# Designing a minibinder for a Brevibacillus protein

The target is a fibronectin type III domain-containing protein from Brevibacillus.

Target sequence: MKNKFIVLASAITLAFSGQIASAEEATSSPSRVDTVDPSISIASQVPITYFMYWNAYDGASYYEVSLKDVSENTKPVKLEQIKERKFTLPVLKSNHDYSFWVAAYNSSGKKIAQGTKDFKMGKVYADKAEAVGYQVTLNKN

Starting binder: GFRRELEELIRLAREAAKEVKDPENRKALREYARQVEEALRAGQSEEVLRHFAENLSAMVRWYMAGSKSPVKKEALRRFRRLMQ

The predicted pose of the binder on its target:
Amino acid sequence: MKNKFIVLASAITLAFSGQIASAEEATSSPSRVDTVDPSISIASQVPITYFMYWNAYDGASYYEVSLKDVSENTKPVKLEQIKERKFTLPVLKSNHDYSFWVAAYNSSGKKIAQGTKDFKMGKVYADKAEAVGYQVTLNKN
Amino acid sequence: GFRRELEELIRLAREAAKEVKDPENRKALREYARQVEEALRAGQSEEVLRHFAENLSAMVRWYMAGSKSPVKKEALRRFRRLMQ
Repeated sequence: MKNKFIVLASAITLAFSGQIASAEEATSSPSRVDTVDPSISIASQVPITYFMYWNAYDGASYYEVSLKDVSENTKPVKLEQIKERKFTLPVLKSNHDYSFWVAAYNSSGKKIAQGTKDFKMGKVYADKAEAVGYQVTLNKN
Repeated sequence: GFRRELEELIRLAREAAKEVKDPENRKALREYARQVEEALRAGQSEEVLRHFAENLSAMVRWYMAGSKSPVKKEALRRFRRLMQ
């Protein structure tokens, strides 16, 4: 049963181009949809693309990111090195609390900045293509 | 073009799923790849299909974090090319 929830697709690349620069529209959980029932996904068949993005930082050569499902209290998953200031999240679990971490490294591999963003995942499917960004601020390490 | 490259991404994602150790994550990746294929077969717009492709690539990256798999690397390489 839980696999059907995870399998439901998300698909917006082009729509988010107009929303990439948008401020954190949902400073907390999206208030428009308080509860997302996994069983309703067929009627709302387009998964929402969630992505993290952050400020440029002088001297940054690459980034490292991690994400923790706080609601399940799982060990954070560390993700591979990234050259862009954006990271698209996998399809997450609605109503779970997450903690995202990103660090910037210089060309010598030294961590020079980092930031964290905590959020509650709202609805993960919509009736149209949309993308939602969470901004993270990197501060000097 | 775009449709042919997306077909390759779907194929690579299915190959990558074989290497995902956690059974739950493996099933999730397989089902998502199937759904992307359904969207492609249904003639969804390129805008919508780019959305599916980006999220499929994100799931590969996430579920295979730390893996040095050639299939993972090839899938991510093709995704970058598709998004250009």

All structures and binding effects described here come from computational prediction, not from experiment.

## A28->M, H51->R, N55->W and M59->L

What follows one replacement in binder helix 2 and three in helix 3? Predicted binding is sharply reduced, and the starting binder remains the working design. Originally H51 hydrogen-bonds to target T49, and M59 rests on target P90 and V91. Now no reliable pose emerges. Tryptophan may crowd the interface, but its effect is not isolated.

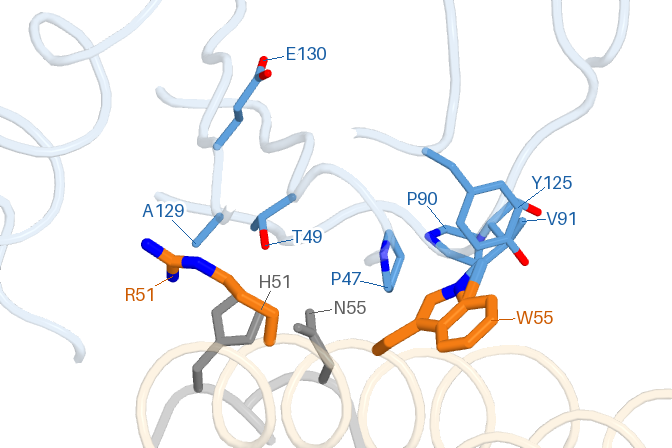
H51->R and N55->W, with old side chains gray, new ones orange, and target residues including T49 and V91 blue. Each close-up shows one of several predicted models, with close polar atoms joined by dashes; a bond that most other predictions lack is treated as absent in the text.

## Q35->R and S57->A

How do arginine in helix 2 and alanine in helix 3 fare? Predicted affinity increases greatly, making this the working design. Neither original residue steadily touches the target. In the shifted pose, R35 lies against target Y125 and hydrogen-bonds to it. Arginine's reach plausibly helps, though A57, still without contacts, might stabilize its helix.

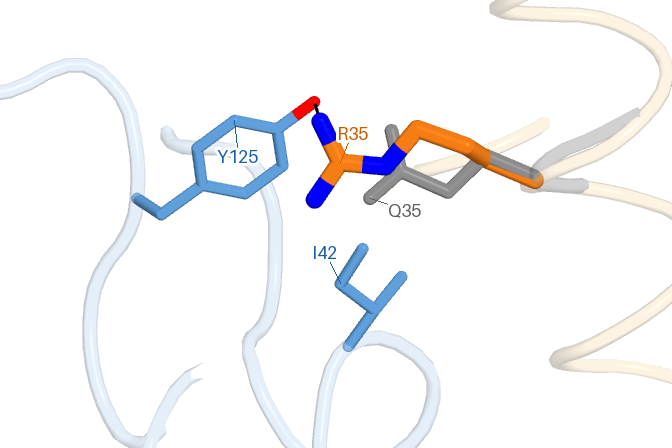
Q35->R near target I42 and Y125, with the old binder overlaid on the new pose.

## R35->L, Q44->P, H51->P and F52->Y

What if two prolines arrive with leucine and tyrosine? The set is predicted to be very damaging and is dropped. No dependable pose remains, whereas R35, Q44 and H51 previously hydrogen-bonded to the target. Proline inside helix 3 may distort the main binding helix.

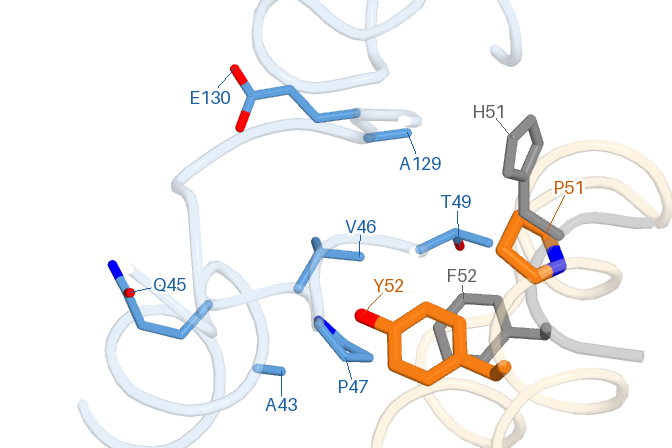
H51->P and F52->Y near target V46, P47 and T49.

## A42->G, F52->R, E54->R and N55->V

Can helix 3 take two arginines and a valine while helix 2 takes glycine? Predicted affinity decreases, so the working design stands. Position 52 leaves target P47, while 54 and 55 lose hydrogen bonds to target T88 and T49. A new bond from Y63 to the backbone of target V91 apparently cannot compensate.

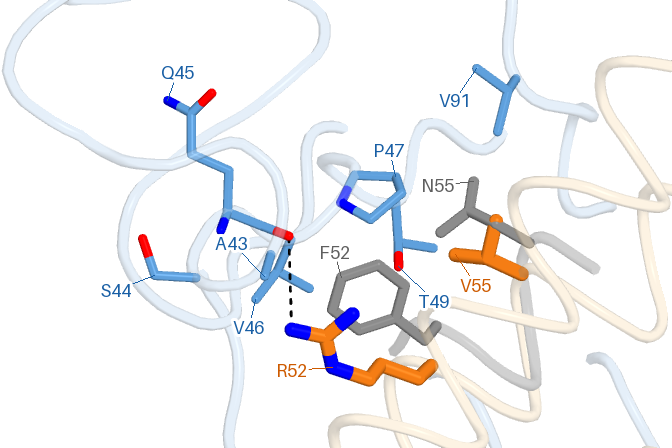
N55->V and F52->R near target V46, P47, T49 and V91.

## E54->K, A58->G, K73->R and R80->E

What comes of two replacements each in helices 3 and 4? They are predicted to diminish binding severely and are discarded. Positions 54 and 58 both let go of target T88, and W62 loses some packing. Since 73 and 80 make no lasting contact, helix 3 is the likelier cause.

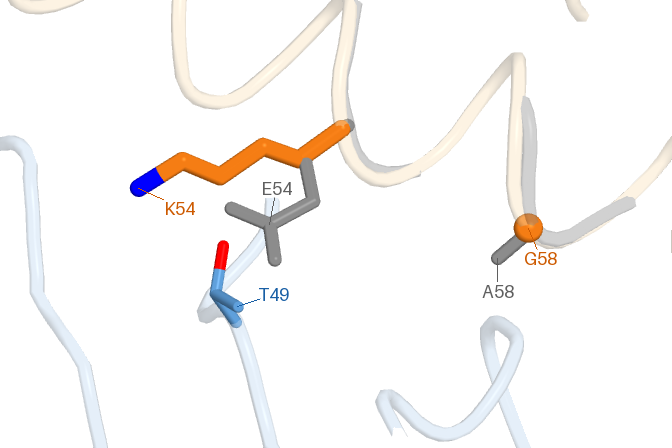
E54->K and A58->G near target T49, with the old binder overlaid on the new pose.

## R35->Y and E38->Q

What happens when helix 2 gives up two charges? By the model, this design is far less likely to bind, so R35 and E38 stay. Y35 reaches target V36, I42 and Q45 but abandons Y125, while position 38 only grazes target I42 either way. New contacts need not make up for old ones.

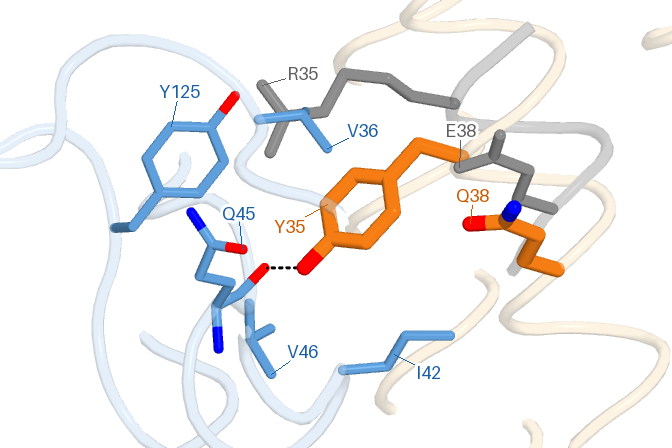
R35->Y and E38->Q near target V36, I42, Q45 and Y125.

## E47->A and M83->Q

How about alanine in helix 3 and glutamine in helix 4? The pair is predicted to be advantageous and enters the working design. Neither new residue holds a target contact, and E47's packing against target A129 disappears. The benefit may be indirect: as the pose moves, H51 gains target A131 and a hydrogen bond to the backbone of target E130.

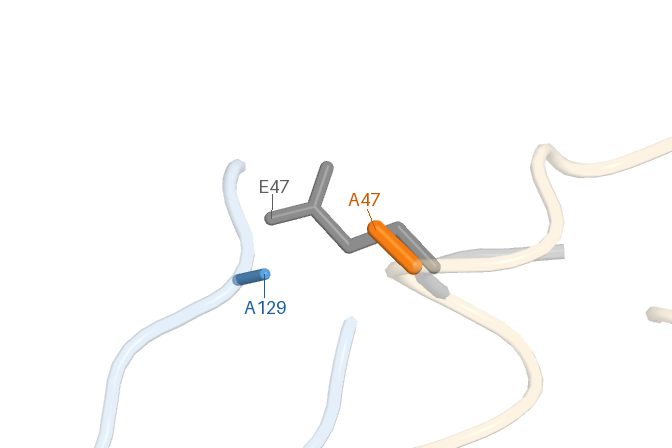
E47->A beside target A129.

## F52->Y and Q83->M

What if the ring at 52 gains a hydroxyl and methionine returns at 83? Predicted binding is greatly reduced, and neither is kept. Y52 retains target P47 and hydrogen-bonds to the backbone of target Q45, but H51 loses its newly gained contacts, which may matter more.

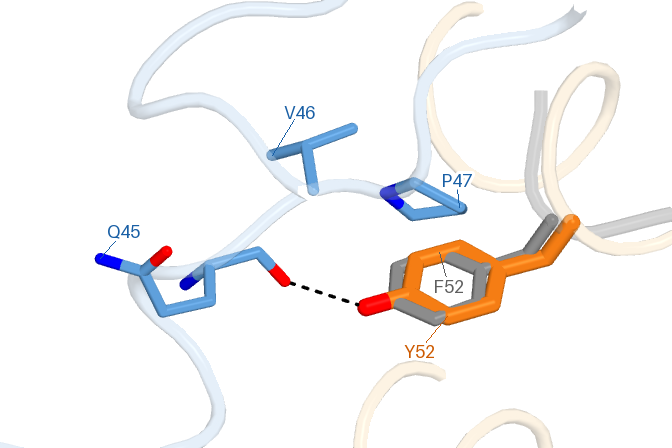
F52->Y beside target Q45, V46 and P47.

## A28->S and Q83->M

And if that methionine comes with serine in helix 2? Predicted affinity again decreases steeply, leaving the working design unchanged. S28 stays off the target, M83 merely brushes target A15, and H51 loses its bond to target E130. Both designs restoring M83 suffer, which suggests, without proving, that glutamine is preferable.

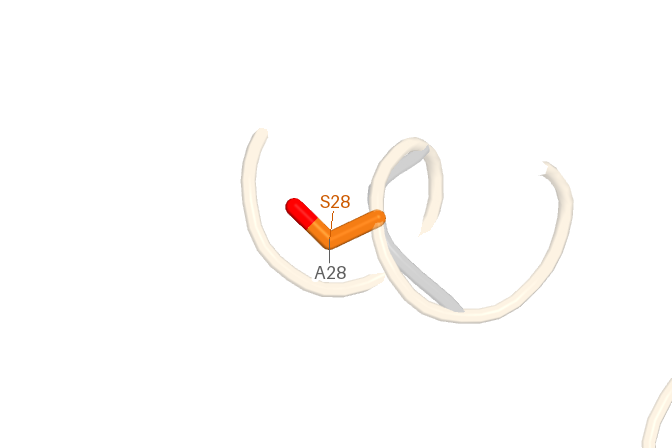
A28->S, with the old binder overlaid on the new pose and no target residue close enough to draw.

## Y32->S, E38->D, V48->S and M59->E

Does a more polar face on helices 2 and 3 suit this target? It is predicted to be highly damaging and is set aside. S32 loses the ring's contacts with target P47 and V91. E59 hydrogen-bonds to the backbone of target V91, but its charge beside target P90 is probably costly on this nonpolar patch.

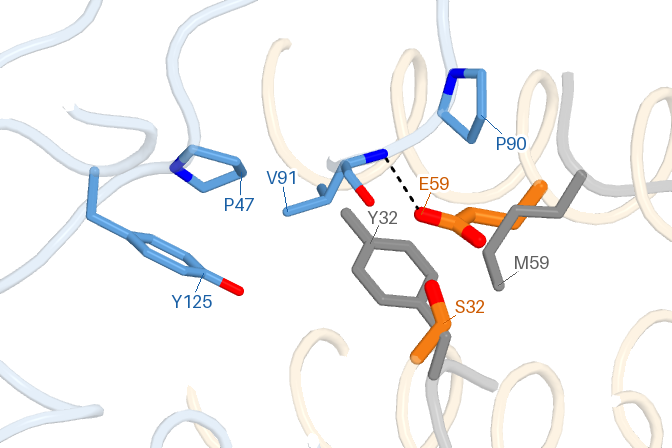
M59->E and Y32->S near target P47, P90 and V91.

## E5->D and F52->Y

How does Y52 fare alongside a shorter acid in helix 1? The model finds binding much less likely, and the pair is dropped. Position 5 has no stable target contact. Y52 again bonds to target Q45 while H51 loses its bond to target E130 and its packing on A131, hinting that these arrangements compete.

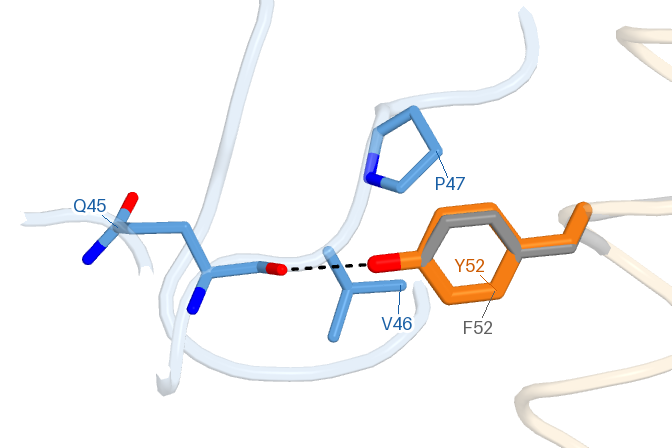
F52->Y near target Q45 and P47, with the old binder overlaid on the new pose.

## Q44->M and V48->M

What do methionines offer in helix 3 and the preceding loop? They are predicted to diminish binding sharply and are not retained. M48 keeps target V46 and adds K128, M44 only skims target A43, and W62 slips from target S66. These modest changes do not explain so large a loss.

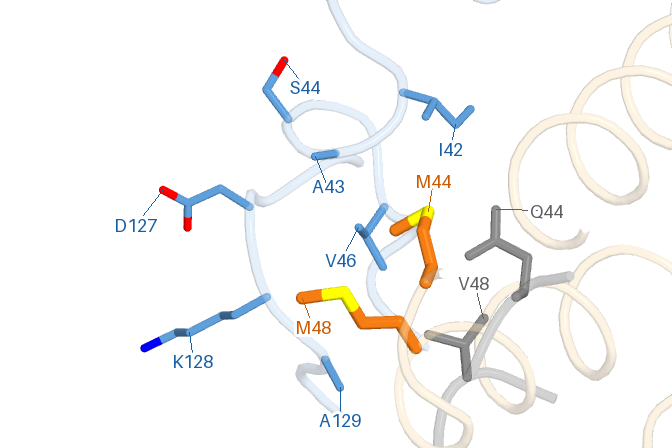
V48->M and Q44->M near target A43, V46 and K128.

## M59->F and W62->I

Can helix 3 carry its aromatic ring at 59 instead of 62? Predicted binding is strongly reduced, so the working design stays. F59 meets the same target residues as methionine. W62, however, spans a broad hydrophobic patch, of which I62 keeps only target F87 and P90. Short, branched isoleucine probably lacks the reach.

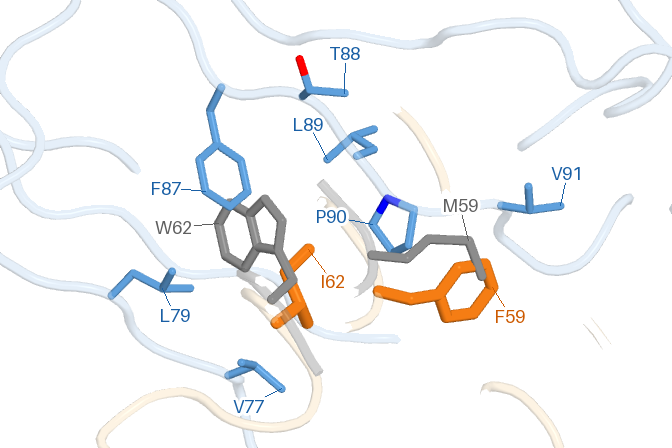
W62->I and M59->F near target V77, L79, F87, P90 and V91.

## A28->S, A47->E, F52->Y and W62->M

What if methionine at 62 accompanies three residues seen before? The combination is predicted to boost binding and becomes the working design. M62 covers less than tryptophan but, unlike isoleucine, retains target L67, V77 and L79. Y52 rests on target P47 without bonding to Q45, E47 grazes target A129, and S28 makes no regular contact.

In the adjusted pose, R35 and N55 gain hydrogen bonds to the target backbone at Q45 and I48, respectively. Flexible methionine may permit this seating, though no replacement can be credited alone. S28 and Y52 both appeared in rejected designs, so context seems to matter.

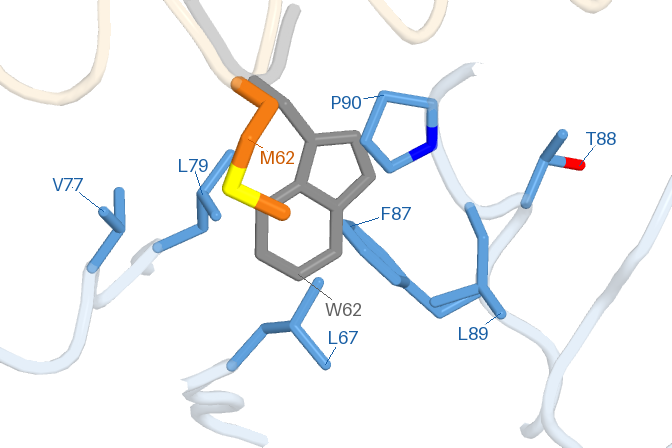
W62->M among target L67, V77, L79, F87 and P90.

## N55->D and A58->K

Is there room for two more charges midway along helix 3? They are predicted to be severely damaging and are rejected. No convincing pose forms. Aspartate cannot donate hydrogen bonds as N55 can near target I48 and T49, and lysine may not fit where A58 meets target T88.

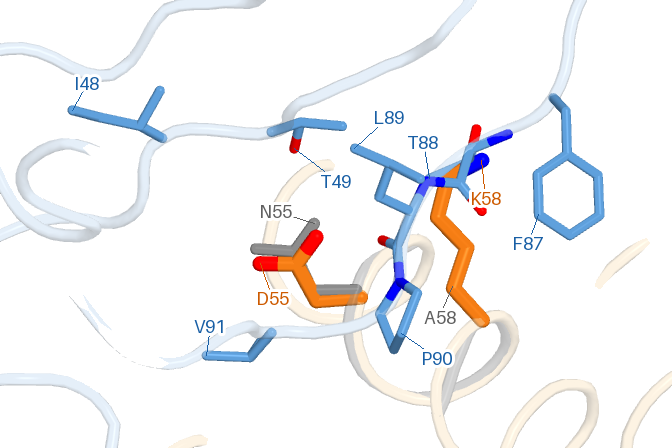
N55->D and A58->K overlaid on the earlier pose, near target I48, T49 and T88.

## E54->N and A58->G

What does shortening the two side chains facing target T88 do? Predicted affinity decreases markedly, so E54 and A58 remain. N54 bonds to target T49 instead of T88, N55 loses its own hold on that T49, and G58 leaves target T88. Glycine may also loosen the helix.

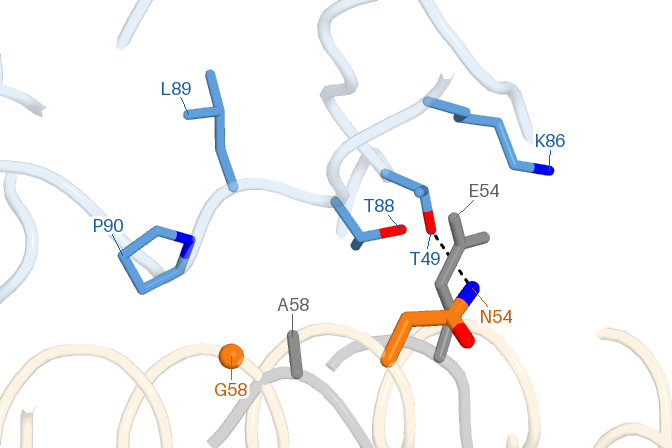
E54->N and A58->G near target T49, T88 and P90.

## Q44->M and H51->A

How does the loop methionine fare with alanine at 51? Binding becomes far less likely in the model, and neither is adopted. M44 settles against target I42 and A43. A51, however, loses histidine's hydrogen bond to target T49 and its packing along target A129, E130 and A131, probably the larger effect.

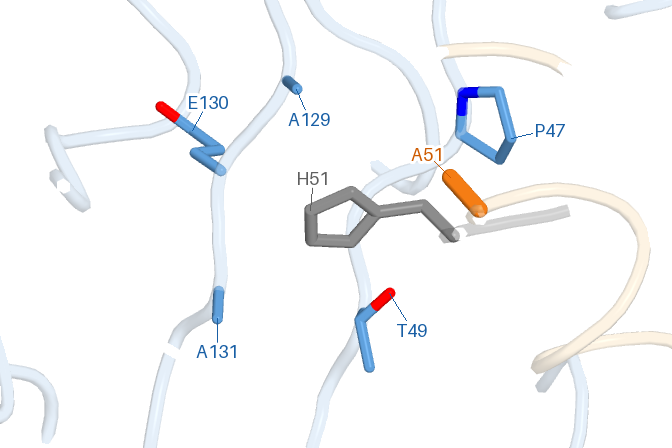
H51->A near target P47, T49, A129, E130 and A131.

## R35->L and N55->D

What happens with leucine in helix 2 and aspartate in helix 3? Predicted binding is drastically reduced, no trustworthy pose appears, and the working design stands. Both replacements remove hydrogen-bond donors, plausibly breaking R35's links to target Q45 and Y125 and N55's to target I48 and T49.

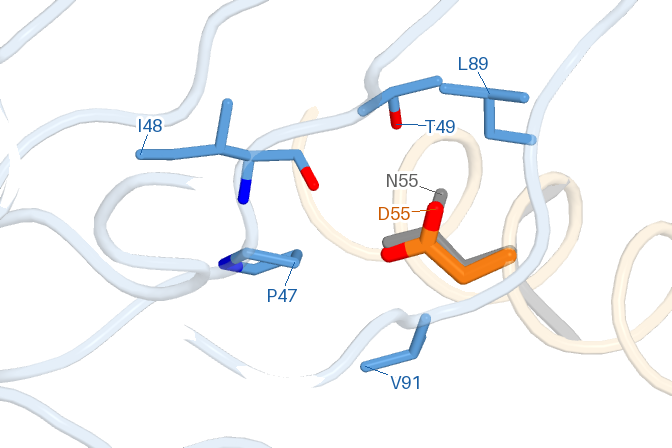
N55->D overlaid on the earlier pose, near target I48, T49 and V91.

## What this target wants from a binder

The best design carries A28->S, Q35->R, F52->Y, S57->A, W62->M and M83->Q. Its interface is modelled with confidence, and its predicted binding is greatly improved over the start.

Final binder: GFRRELEELIRLAREAAKEVKDPENRKSLREYARRVEEALRAGQSEEVLRHYAENLAAMVRMYMAGSKSPVKKEALRRFRRLQQ

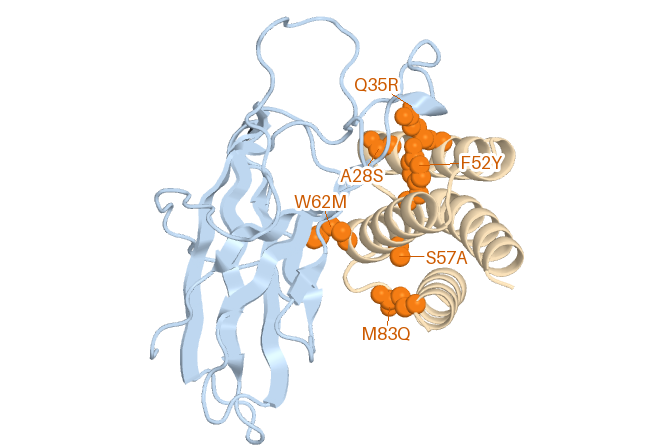
The final complex, with the target pale blue, the binder pale orange, and side chains that differ from the start as orange spheres.

The predictions favor a polar center on binder helix 3: H51 bridging target T49 and A129 to A131, E54 bonding to target T88, N55 bonding to target I48 and T49, and small A58 against target T88. From helix 2, they favor a long hydrogen-bond donor, R35, reaching target Q45 and Y125.

Around this center they favor nonpolar packing: V48 on target V46, an aromatic ring at 52 on target P47, Y32 and M59 on target V91, and methionine or tryptophan at 62, long enough to reach target L67, V77 and L79.

They disfavor designs with proline or glycine in helix 3, charges at 55, 58 or 59, a positive residue at 54, isoleucine at 62, or the loss of R35 or H51. Because every design changes several residues together, these preferences for individual positions remain inferences.